Researcher: An arginine projects from a helix in the middle of this site, with acidic and nonpolar neighbours. What are we looking at?

Modeller: A ParE-like toxin domain from a bacterial type II toxin-antitoxin system, facing an antibody Fv. All structures and binding effects here are computed, and only experiments could confirm them.

Researcher: The target sequence is: MTHRLAQRPAFKRAYKRLHPNQREAVNDAIRTILADPASGEEKKGDLAGVRVFKFDCIHQTFLLAYTRDDALCTLLSLGPHENFYRDLKG

The starting Fv is: VH: QVQLVQSGAEVKKPGASVKVSCKASGYTFTSSFMNWMRQAPGQGLEWMGWIYAKTGTTTYADKFQGRVTFTLDTSISTAYMELSRLRSDDTAVYYCAREIPGQRYHVLDYWGQGTLVTVSS VL: DVVMTQSPLSLPVTLGQPASISCRSSQSSRKFLEFASEHWYLQKPGQSPQLLIYLVSNRASGVPDRFSGSGSGTDFTLKISRVEAEDVGVYYCMQQDLIRGTFGQGTKLEIK

A model of the two together, with the target as the first chain:
Amino acid sequence: MTHRLAQRPAFKRAYKRLHPNQREAVNDAIRTILADPASGEEKKGDLAGVRVFKFDCIHQTFLLAYTRDDALCTLLSLGPHENFYRDLKG
Amino acid sequence: QVQLVQSGAEVKKPGASVKVSCKASGYTFTSSFMNWMRQAPGQGLEWMGWIYAKTGTTTYADKFQGRVTFTLDTSISTAYMELSRLRSDDTAVYYCAREIPGQRYHVLDYWGQGTLVTVSS
Amino acid sequence: DVVMTQSPLSLPVTLGQPASISCRSSQSSRKFLEFASEHWYLQKPGQSPQLLIYLVSNRASGVPDRFSGSGSGTDFTLKISRVEAEDVGVYYCMQQDLIRGTFGQGTKLEIK
């Protein structure tokens, strides 16, 4: 493994609210991000340095925001598409 | 018709290295993890680590760190496991198994046929 | 390091009777961040292992409904409601966190 994993409180709270099958889809996304930290779309402006990974979570589009450096991947937030950016900026 | 076909049995002397191949077919190789396991005669399965075929990112079990190397040749959809400084207790059947993110959630759903590596003392 | 401990290691069973295999993790696999998943594999004599149960309780494709999995935290169980001759082999539990995997020692099921 090349990256350690950290989690912000907003991510932890969102993850905890998920149903078990949604959590497994999110775990799959995290595993992909850890194996390919560049897979998320790089954001600009107020969100510079943030990447967003888009994935299917039980027939719903979810977004996962994260940052990365050489050794650390930090999970920032998680949620369905429609509320995601509002919550991320808050 | 997912298939993982491994290279043939090998006999090695202590101190040598061995490189086992695992050729994949029937699915998109670069969208998958390849896991490696081994099983000593009469013993249980032991996880050795994985490589992500898209990026070459690797993780090795602590026991094998420093002795094992996973590599890829994506042009022929093949993963390789090389174990160095072999000892007699490295005698085992070595398996590759694929892991596809998504519908099957981090599971080893298809396994190669196994490769016997014998390290003769 | 995670250690997965299976019990029993040898399980002779009469045809048609139930069987139960337990698996205990040295680390919790509870649903918090850094979640670990628990799976079961079967290795029939002379064969490569095959996926049996994934994510604690879901049967893989083609697995009969006499197989069931359950558990939470550190304790997991595989049950066979009525053992058939084709069920002979070695059963392995596996815990996989986001990064690493660990197999139990295996439970050899035999018809007695």
């Amino acid at each position: 493994m090349t990256h350690r994993l950290a989690q912000r409180p907003a991510f932890k709270r969102a993850y905890k609210r998920l149903h078990p099958n949604q959590r497994e889809a999110v775990n799959d996304a995290i595993r992909t991000i850890l194996a390919d930290p560049a897979s998320g779309e790089e954001k600009k402006g107020d969100l510079a340095g943030v990447r967003v990974f888009k994935f299917d979570c039980i027939h719903q589009t979810f977004l996962l925001a994260y940052t990365r450096d050489d050794a650390l991947c930090t999970l920032l937030s998680l949620g369905p598409h429609e509320n995601f950016y509002r919550d991320l900026k808050g | 018709q997912v298939q993982l076909v491994q290279s043939g049995a090998e006999v090695k002397k202590p101190g040598a290295s061995v490189k086992v191949s695992c050729k994949a077919s029937g699915y998109t190789f670069t969208s998958s993890f390849m896991n490696w396991m081994r099983q000593a005669p009469g013993q249980g399965l032991e996880w050795m680590g994985w490589i992500y075929a898209k990026t070459g990112t690797t993780t090795y079990a602590d026991k094998f760190q420093g002795r094992v190397t996973f590599t890829l040749d994506t042009s022929i959809s093949t993963a390789y496991m090389e174990l160095s400084r072999l000892r007699s207790d490295d005698t085992a059947v070595y398996y590759c198994a694929r892991e596809i993110p998504g519908q099957r959630y981090h599971v080893l759903d298809y396994w190669g046929q196994g490769t016997l590596v014998t390290v003769s003392s | 390091d995670v250690v997965m401990t299976q019990s029993p290691l040898s399980l002779p069973v009469t045809l048609g009777q139930p069987a139960s295999i337990s698996c205990r993790s040295s680390q919790s696999s509870r649903k918090f961040l850094e979640f670990a998943s628990e799976h079961w594999y079967l290795q029939k004599p002379g064969q490569s292992p095959q996926l049996l149960i994934y994510l604690v309780s879901n049967r893989a494709s083609g697995v009969p409904d006499r197989f069931s999995g359950s558990g939470s935290g550190t304790d997991f169980t595989l049950k066979i409601s009525r053992v058939e001759a084709e069920d002979v082999g070695v059963y392995y539990c596996m815990q996989q966190d986001l990064i690493r995997g660990t197999f139990g020692q295996g439970t050899k099921l035999e018809i007695k």

Modeller: Numbering runs sequentially along each chain. Binder residues are marked HC (heavy chain) or LC (light chain); unmarked ones, like that arginine, Arg31, are the target's.

Researcher: What about methionine in place of HC His106 and glycine in place of LC Leu98?

Modeller: Both sit in CDR3 loops. The histidine hydrogen-bonds to Arg31 and the Asp28 backbone; the leucine lies against Asn27 and Ile30. This mutant is predicted to bind worse. It docks differently, with methionine grazing Arg4 and glycine bonding to the Leu5 backbone, perhaps because two helix anchors are gone.

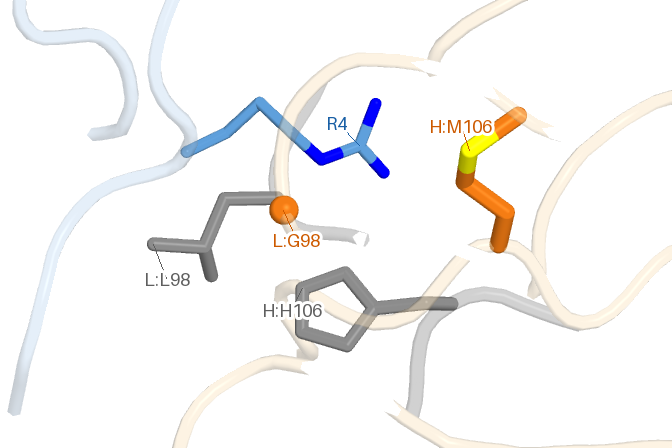
HC methionine 106 and LC glycine 98 (orange), with the old side chains (gray) laid onto the new pose and target Arg4 (blue). The close-ups each come from a single predicted structure, whose polar contacts are dashed; the text counts only contacts that most of the models share.

Researcher: And, in HC, glutamine in place of Trp50, phenylalanine in place of Thr58, serine in place of Pro101 and asparagine in place of His106?

Modeller: Tryptophan and histidine contact Arg31, threonine pairs backbones with Met1, and proline skims Asp28 and Thr32. The predicted effect is strongly negative, with no reliable docking. Lost packing around Arg31 may contribute.

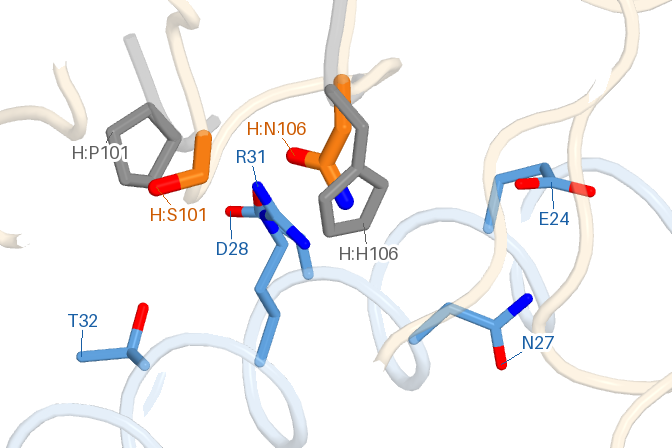
HC asparagine 106 and serine 101 laid onto the earlier pose, with Asp28, Arg31 and Thr32.

Researcher: Glutamine in place of HC Glu99, with valine in place of HC Tyr105?

Modeller: In CDR3, the glutamate forms a salt bridge with Arg31, while the tyrosine has no lasting contact. Predicted binding is improved, and this becomes the working design. Neither new residue holds the target, but the LC Glu34 and LC Phe35 backbones gain hydrogen bonds to Tyr15 and Asn27, so the benefit may be indirect.

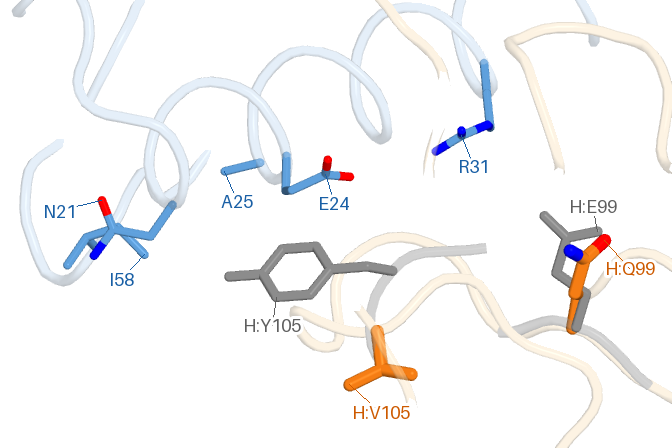
HC glutamine 99 and valine 105, with Glu24 and Arg31.

Researcher: Alanine in place of both HC Ile100 and HC Val107, isoleucine in place of LC Leu33, and leucine in place of LC Ile99?

Modeller: HC Ile100 grazes Asp28 and LC Ile99 rests on Thr2; the others lack steady contacts. The modelled interaction gets weaker. The new leucine only brushes Thr2 and Leu34, and hydrogen bonds to Asp28 and Asn27 vanish elsewhere, suggesting shifted loops.

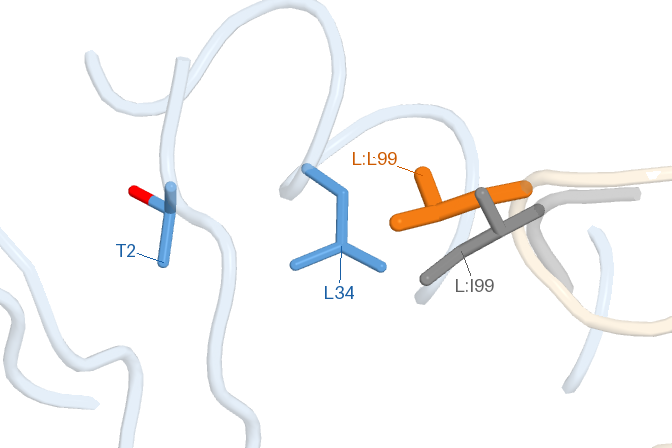
LC leucine 99, with Thr2 and Leu34.

Researcher: Arginine in place of LC Ser37 and tryptophan in place of LC Asp97?

Modeller: The CDR1 serine lightly touches Glu24 and Arg31; the aspartate's backbone bonds to Arg31. The mutant scores far below the working design and finds no convincing placement. Two bulky residues may crowd the helix.

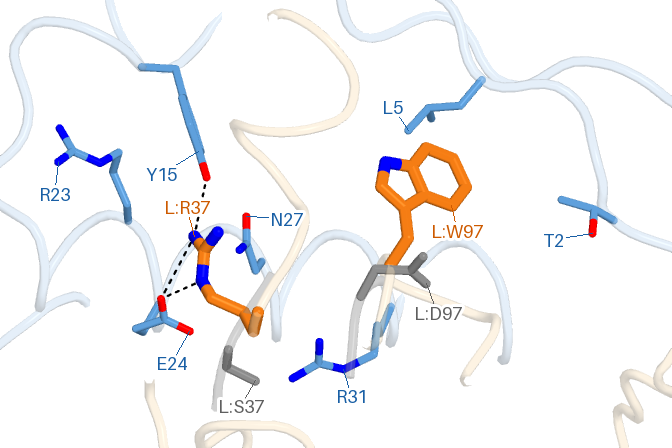
LC arginine 37 and tryptophan 97, with Glu24, Asn27 and Arg31.

Researcher: Methionine in place of HC Thr58 and, in LC, leucine in place of Glu34, arginine in place of Leu55 and serine in place of Leu98?

Modeller: Respectively, the originals skim the target's N-terminus, bond to Tyr15, cover Glu24, and contact Asn27 and Ile30. Predicted binding is reduced. Methionine and serine add hydrogen bonds to the target's backbone, while LC Phe35 loses its Asn27 packing. These contacts give no clear explanation.

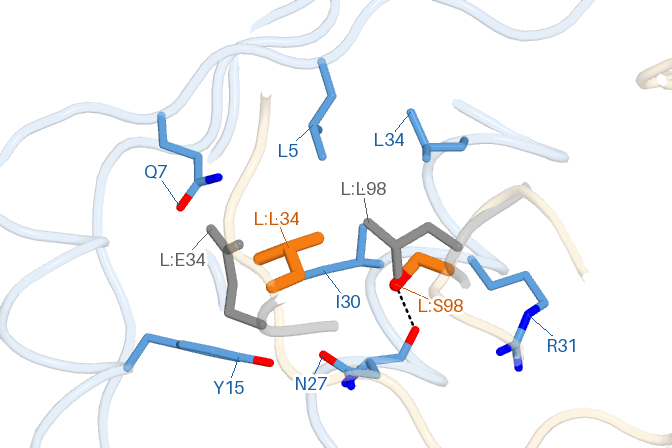
LC serine 98 and leucine 34, with Tyr15, Asn27 and Ile30.

Researcher: Phenylalanine in place of LC Leu98, alone?

Modeller: That leucine still sits against Asn27 and Ile30. The mutant is predicted to bind much worse, and no dependable complex emerges. The rigid ring is probably too large there.

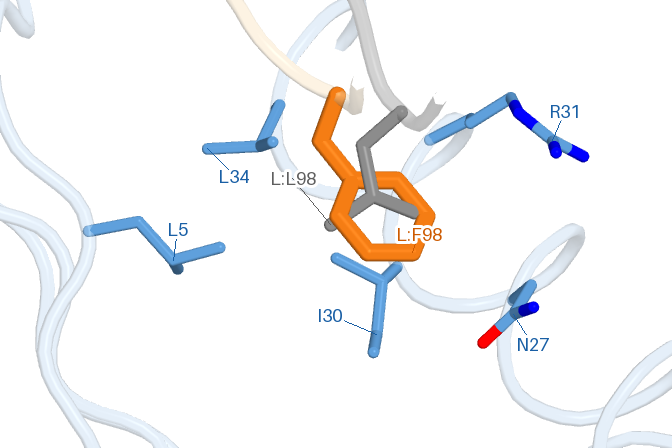
LC phenylalanine 98, with Asn27, Ile30 and Leu34.

Researcher: Proline in place of HC Thr55 and, in LC, threonine in place of Ser37, glutamate in place of Val56 and arginine in place of Gln96?

Modeller: HC Thr55 bonds to the Ala35 backbone, serine and glutamine graze Arg31, and valine has no stable contact. Predicted binding is sharply reduced. Proline loses that bond, the HC Lys54 salt bridge to Asp36 breaks, and the new arginine approaches Arg31, probably repelling it.

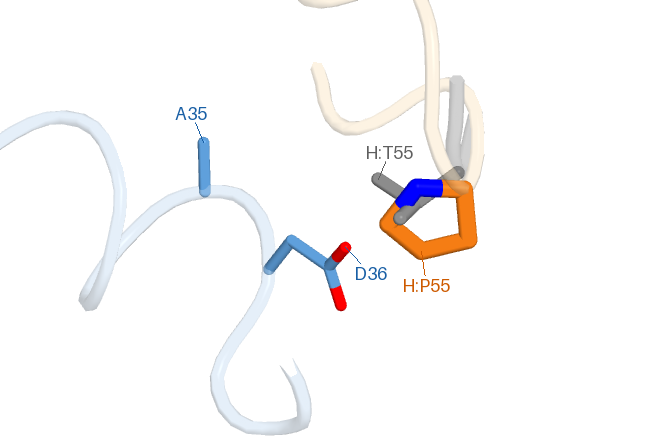
HC proline 55, with Ala35 and Asp36.

Researcher: Leucine in place of HC Ile100 and tyrosine in place of LC Phe35?

Modeller: The isoleucine just reaches Asp28, whereas the CDR1 phenylalanine spans Gln7, Tyr15, Asn27 and Ile30. The predicted effect is negative. Leucine makes no steady contact, and tyrosine merely brushes Tyr15 and Asn27; its hydroxyl may be hard to bury.

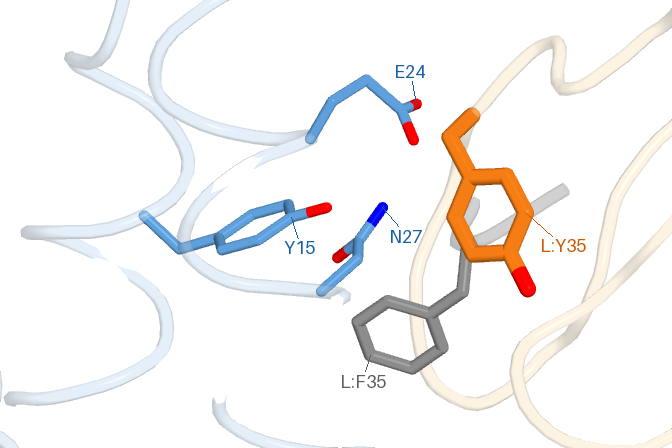
LC tyrosine 35, with the old binder laid onto the new pose, and Tyr15, Glu24 and Asn27.

Researcher: Asparagine in place of LC Ser37?

Modeller: The serine's contacts with Glu24 and Arg31 are marginal. Predicted binding is essentially unchanged, so serine stays. Asparagine hydrogen-bonds to Glu24, perhaps only repaying the cost of displacing water.

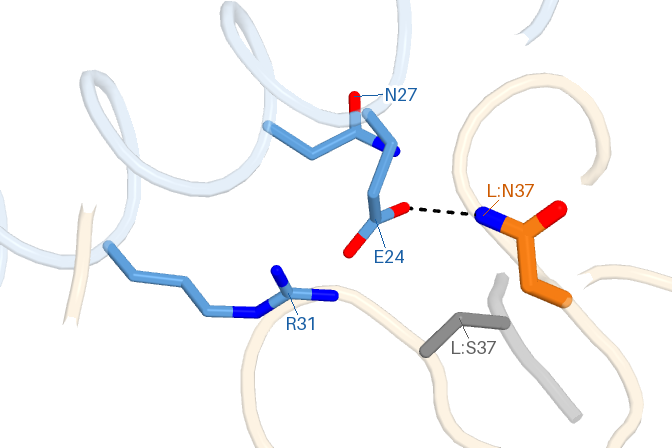
LC asparagine 37, with Glu24, Asn27 and Arg31.

Researcher: Tryptophan in place of HC Thr57 and tyrosine in place of HC Pro101?

Modeller: The CDR2 threonine bonds to the Ala35 backbone; the proline skims Asp28 and Thr32. The modelled interaction gets much weaker. The rings reach His3 and Phe53, but the threonine's bond disappears, as does the HC Gly102 bond to Asp28. Their bulk may displace the loops.

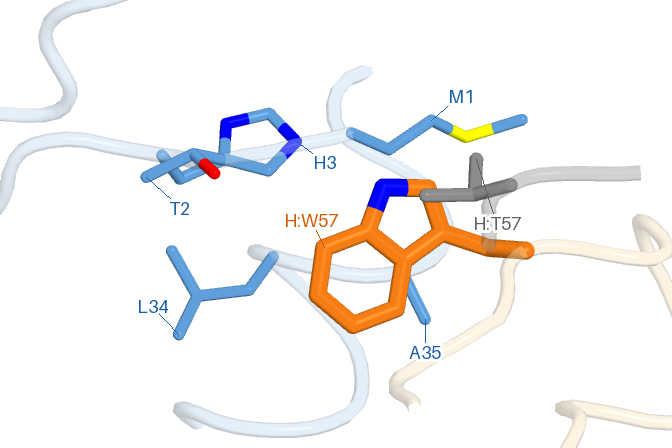
HC tryptophan 57, with His3 and Ala35.

Researcher: Phenylalanine in place of HC Gln99?

Modeller: The glutamine has no steady partner on the target. This mutant scores above the working design and replaces it. The ring lies against Arg31, and HC Pro101 settles onto Asp28. An aromatic face plausibly suits arginine's flat, charged group.

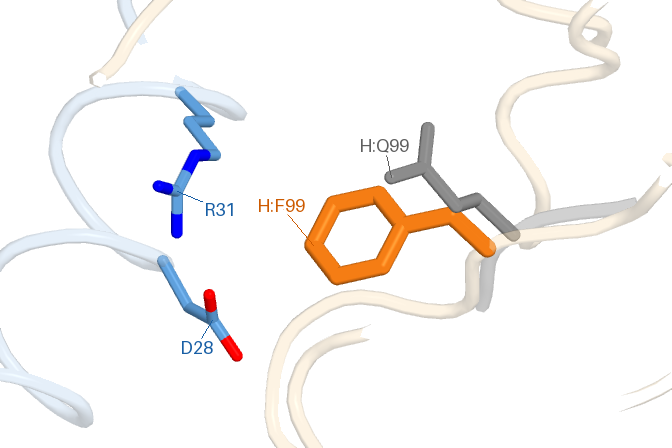
HC phenylalanine 99, with Asp28 and Arg31.

Researcher: Glycine in place of HC Tyr52, asparagine in place of both HC Lys54 and HC Gly102, and serine in place of LC Phe35?

Modeller: Tyrosine covers Ala35, lysine pairs with Asp36, glycine's backbone bonds to Asp28, and phenylalanine contacts Gln7, Tyr15 and Ile30. The predicted effect is severely negative, leaving the docking uncertain. Probably too many anchors go at once.

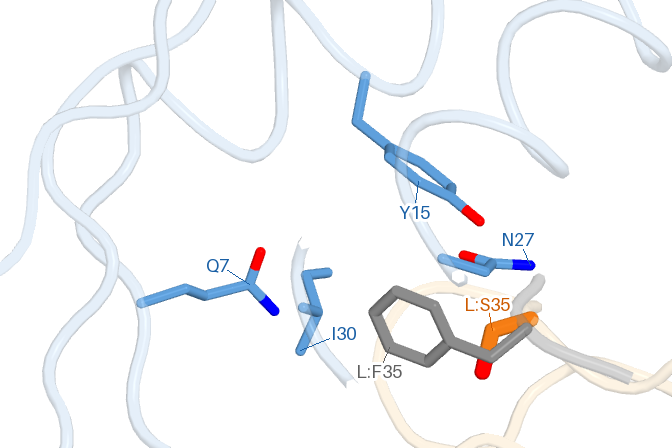
LC serine 35, with Gln7, Tyr15, Asn27 and Ile30.

Researcher: Tyrosine in place of both HC Phe99 and LC Phe32, valine in place of HC Thr55, and threonine in place of HC Val107?

Modeller: HC Phe99 contacts Arg31 and HC Thr55 meets Ala35 and Asp36; the others lack lasting contacts. The modelled interaction gets stronger, and all four edits are kept. HC Tyr99 retains Arg31 and hydrogen-bonds to Asp28, LC Tyr32 bonds to the Leu5 backbone, and valine rests on Asp36. Both tyrosine hydroxyls may help, though neither is tested alone.

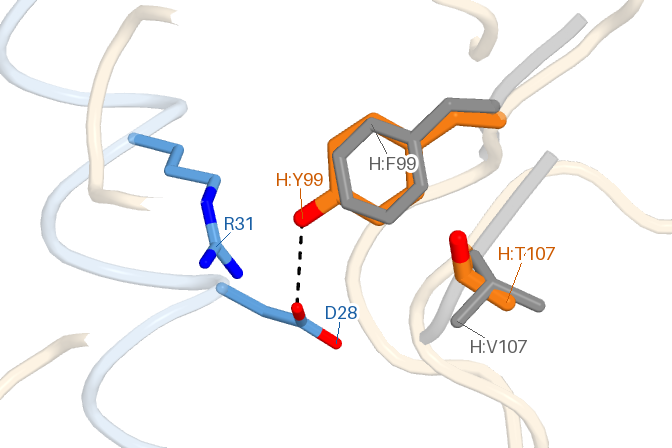
HC tyrosine 99 and threonine 107, with Asp28 and Arg31.

Researcher: Aspartate in place of HC Phe33 and, in LC, asparagine in place of Ala36, lysine in place of Ser37 and tyrosine in place of Arg100?

Modeller: The phenylalanine covers Ala35, alanine and serine graze Glu24, and arginine has no steady contact. This mutant is predicted to bind far worse. Aspartate and lysine form salt bridges with Arg31 and Glu24, but the Asp36 bridge and the LC Asp97 bond to Arg31 go. Burying new charges may cost more than it returns.

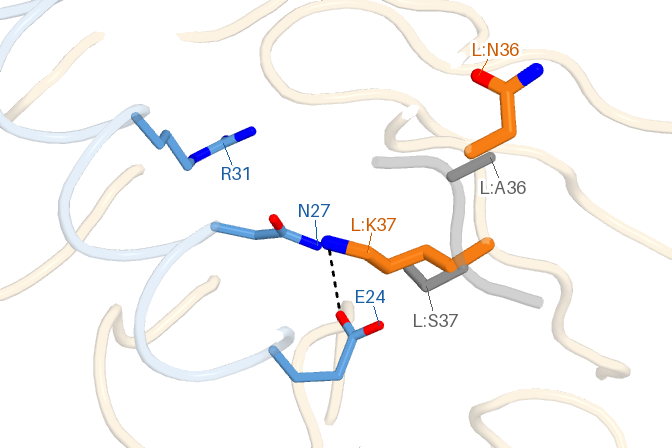
LC lysine 37 and asparagine 36, with Glu24, Asn27 and Arg31.

Researcher: Glycine in place of LC Ser37?

Modeller: The serine still only skims Glu24 and Arg31. The mutant scores about level with the working design and is not kept. Glycine makes no stable contact, suggesting that serine contributes little.

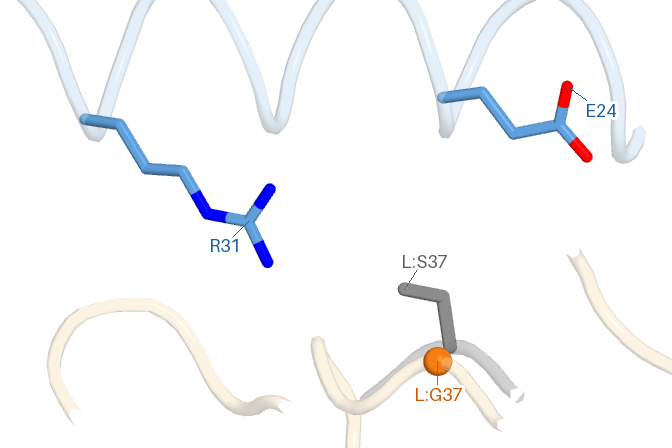
LC glycine 37, with Glu24 and Arg31.

Researcher: Which design is best overall?

Modeller: The one with HC Val55, Tyr99, Val105 and Thr107, plus LC Tyr32. It is predicted to bind far better than the start, with a confidently modelled interface.

Its sequence is: VH: QVQLVQSGAEVKKPGASVKVSCKASGYTFTSSFMNWMRQAPGQGLEWMGWIYAKVGTTTYADKFQGRVTFTLDTSISTAYMELSRLRSDDTAVYYCARYIPGQRVHTLDYWGQGTLVTVSS VL: DVVMTQSPLSLPVTLGQPASISCRSSQSSRKYLEFASEHWYLQKPGQSPQLLIYLVSNRASGVPDRFSGSGSGTDFTLKISRVEAEDVGVYYCMQQDLIRGTFGQGTKLEIK

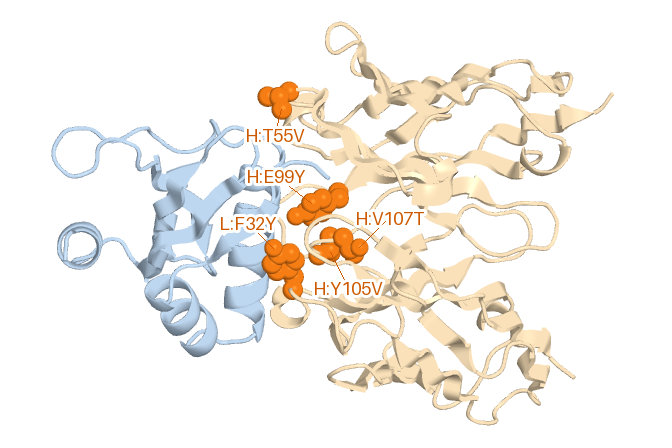
The final complex, with the target pale blue, the binder pale orange and the changed side chains as orange spheres.

Researcher: What does this target want from a binder?

Modeller: The predictions favor an aromatic ring at HC 99 against Arg31, with tyrosine also reaching Asp28 alongside HC Pro101, Gly102 and His106. They favor keeping the nonpolar LC Phe35 and LC Leu98 over Asn27 and Ile30, the HC aromatics Phe33, Trp50 and Tyr52 around Ala35, and positive HC Lys54 beside Asp36, though most of that evidence comes from combined edits. LC 37 tolerates small neutral residues. The predictions argue against phenylalanine at LC 98 and, less directly, against positive charge near Arg31, large rings at HC 57 and 101, and new salt bridges gained at the expense of existing contacts.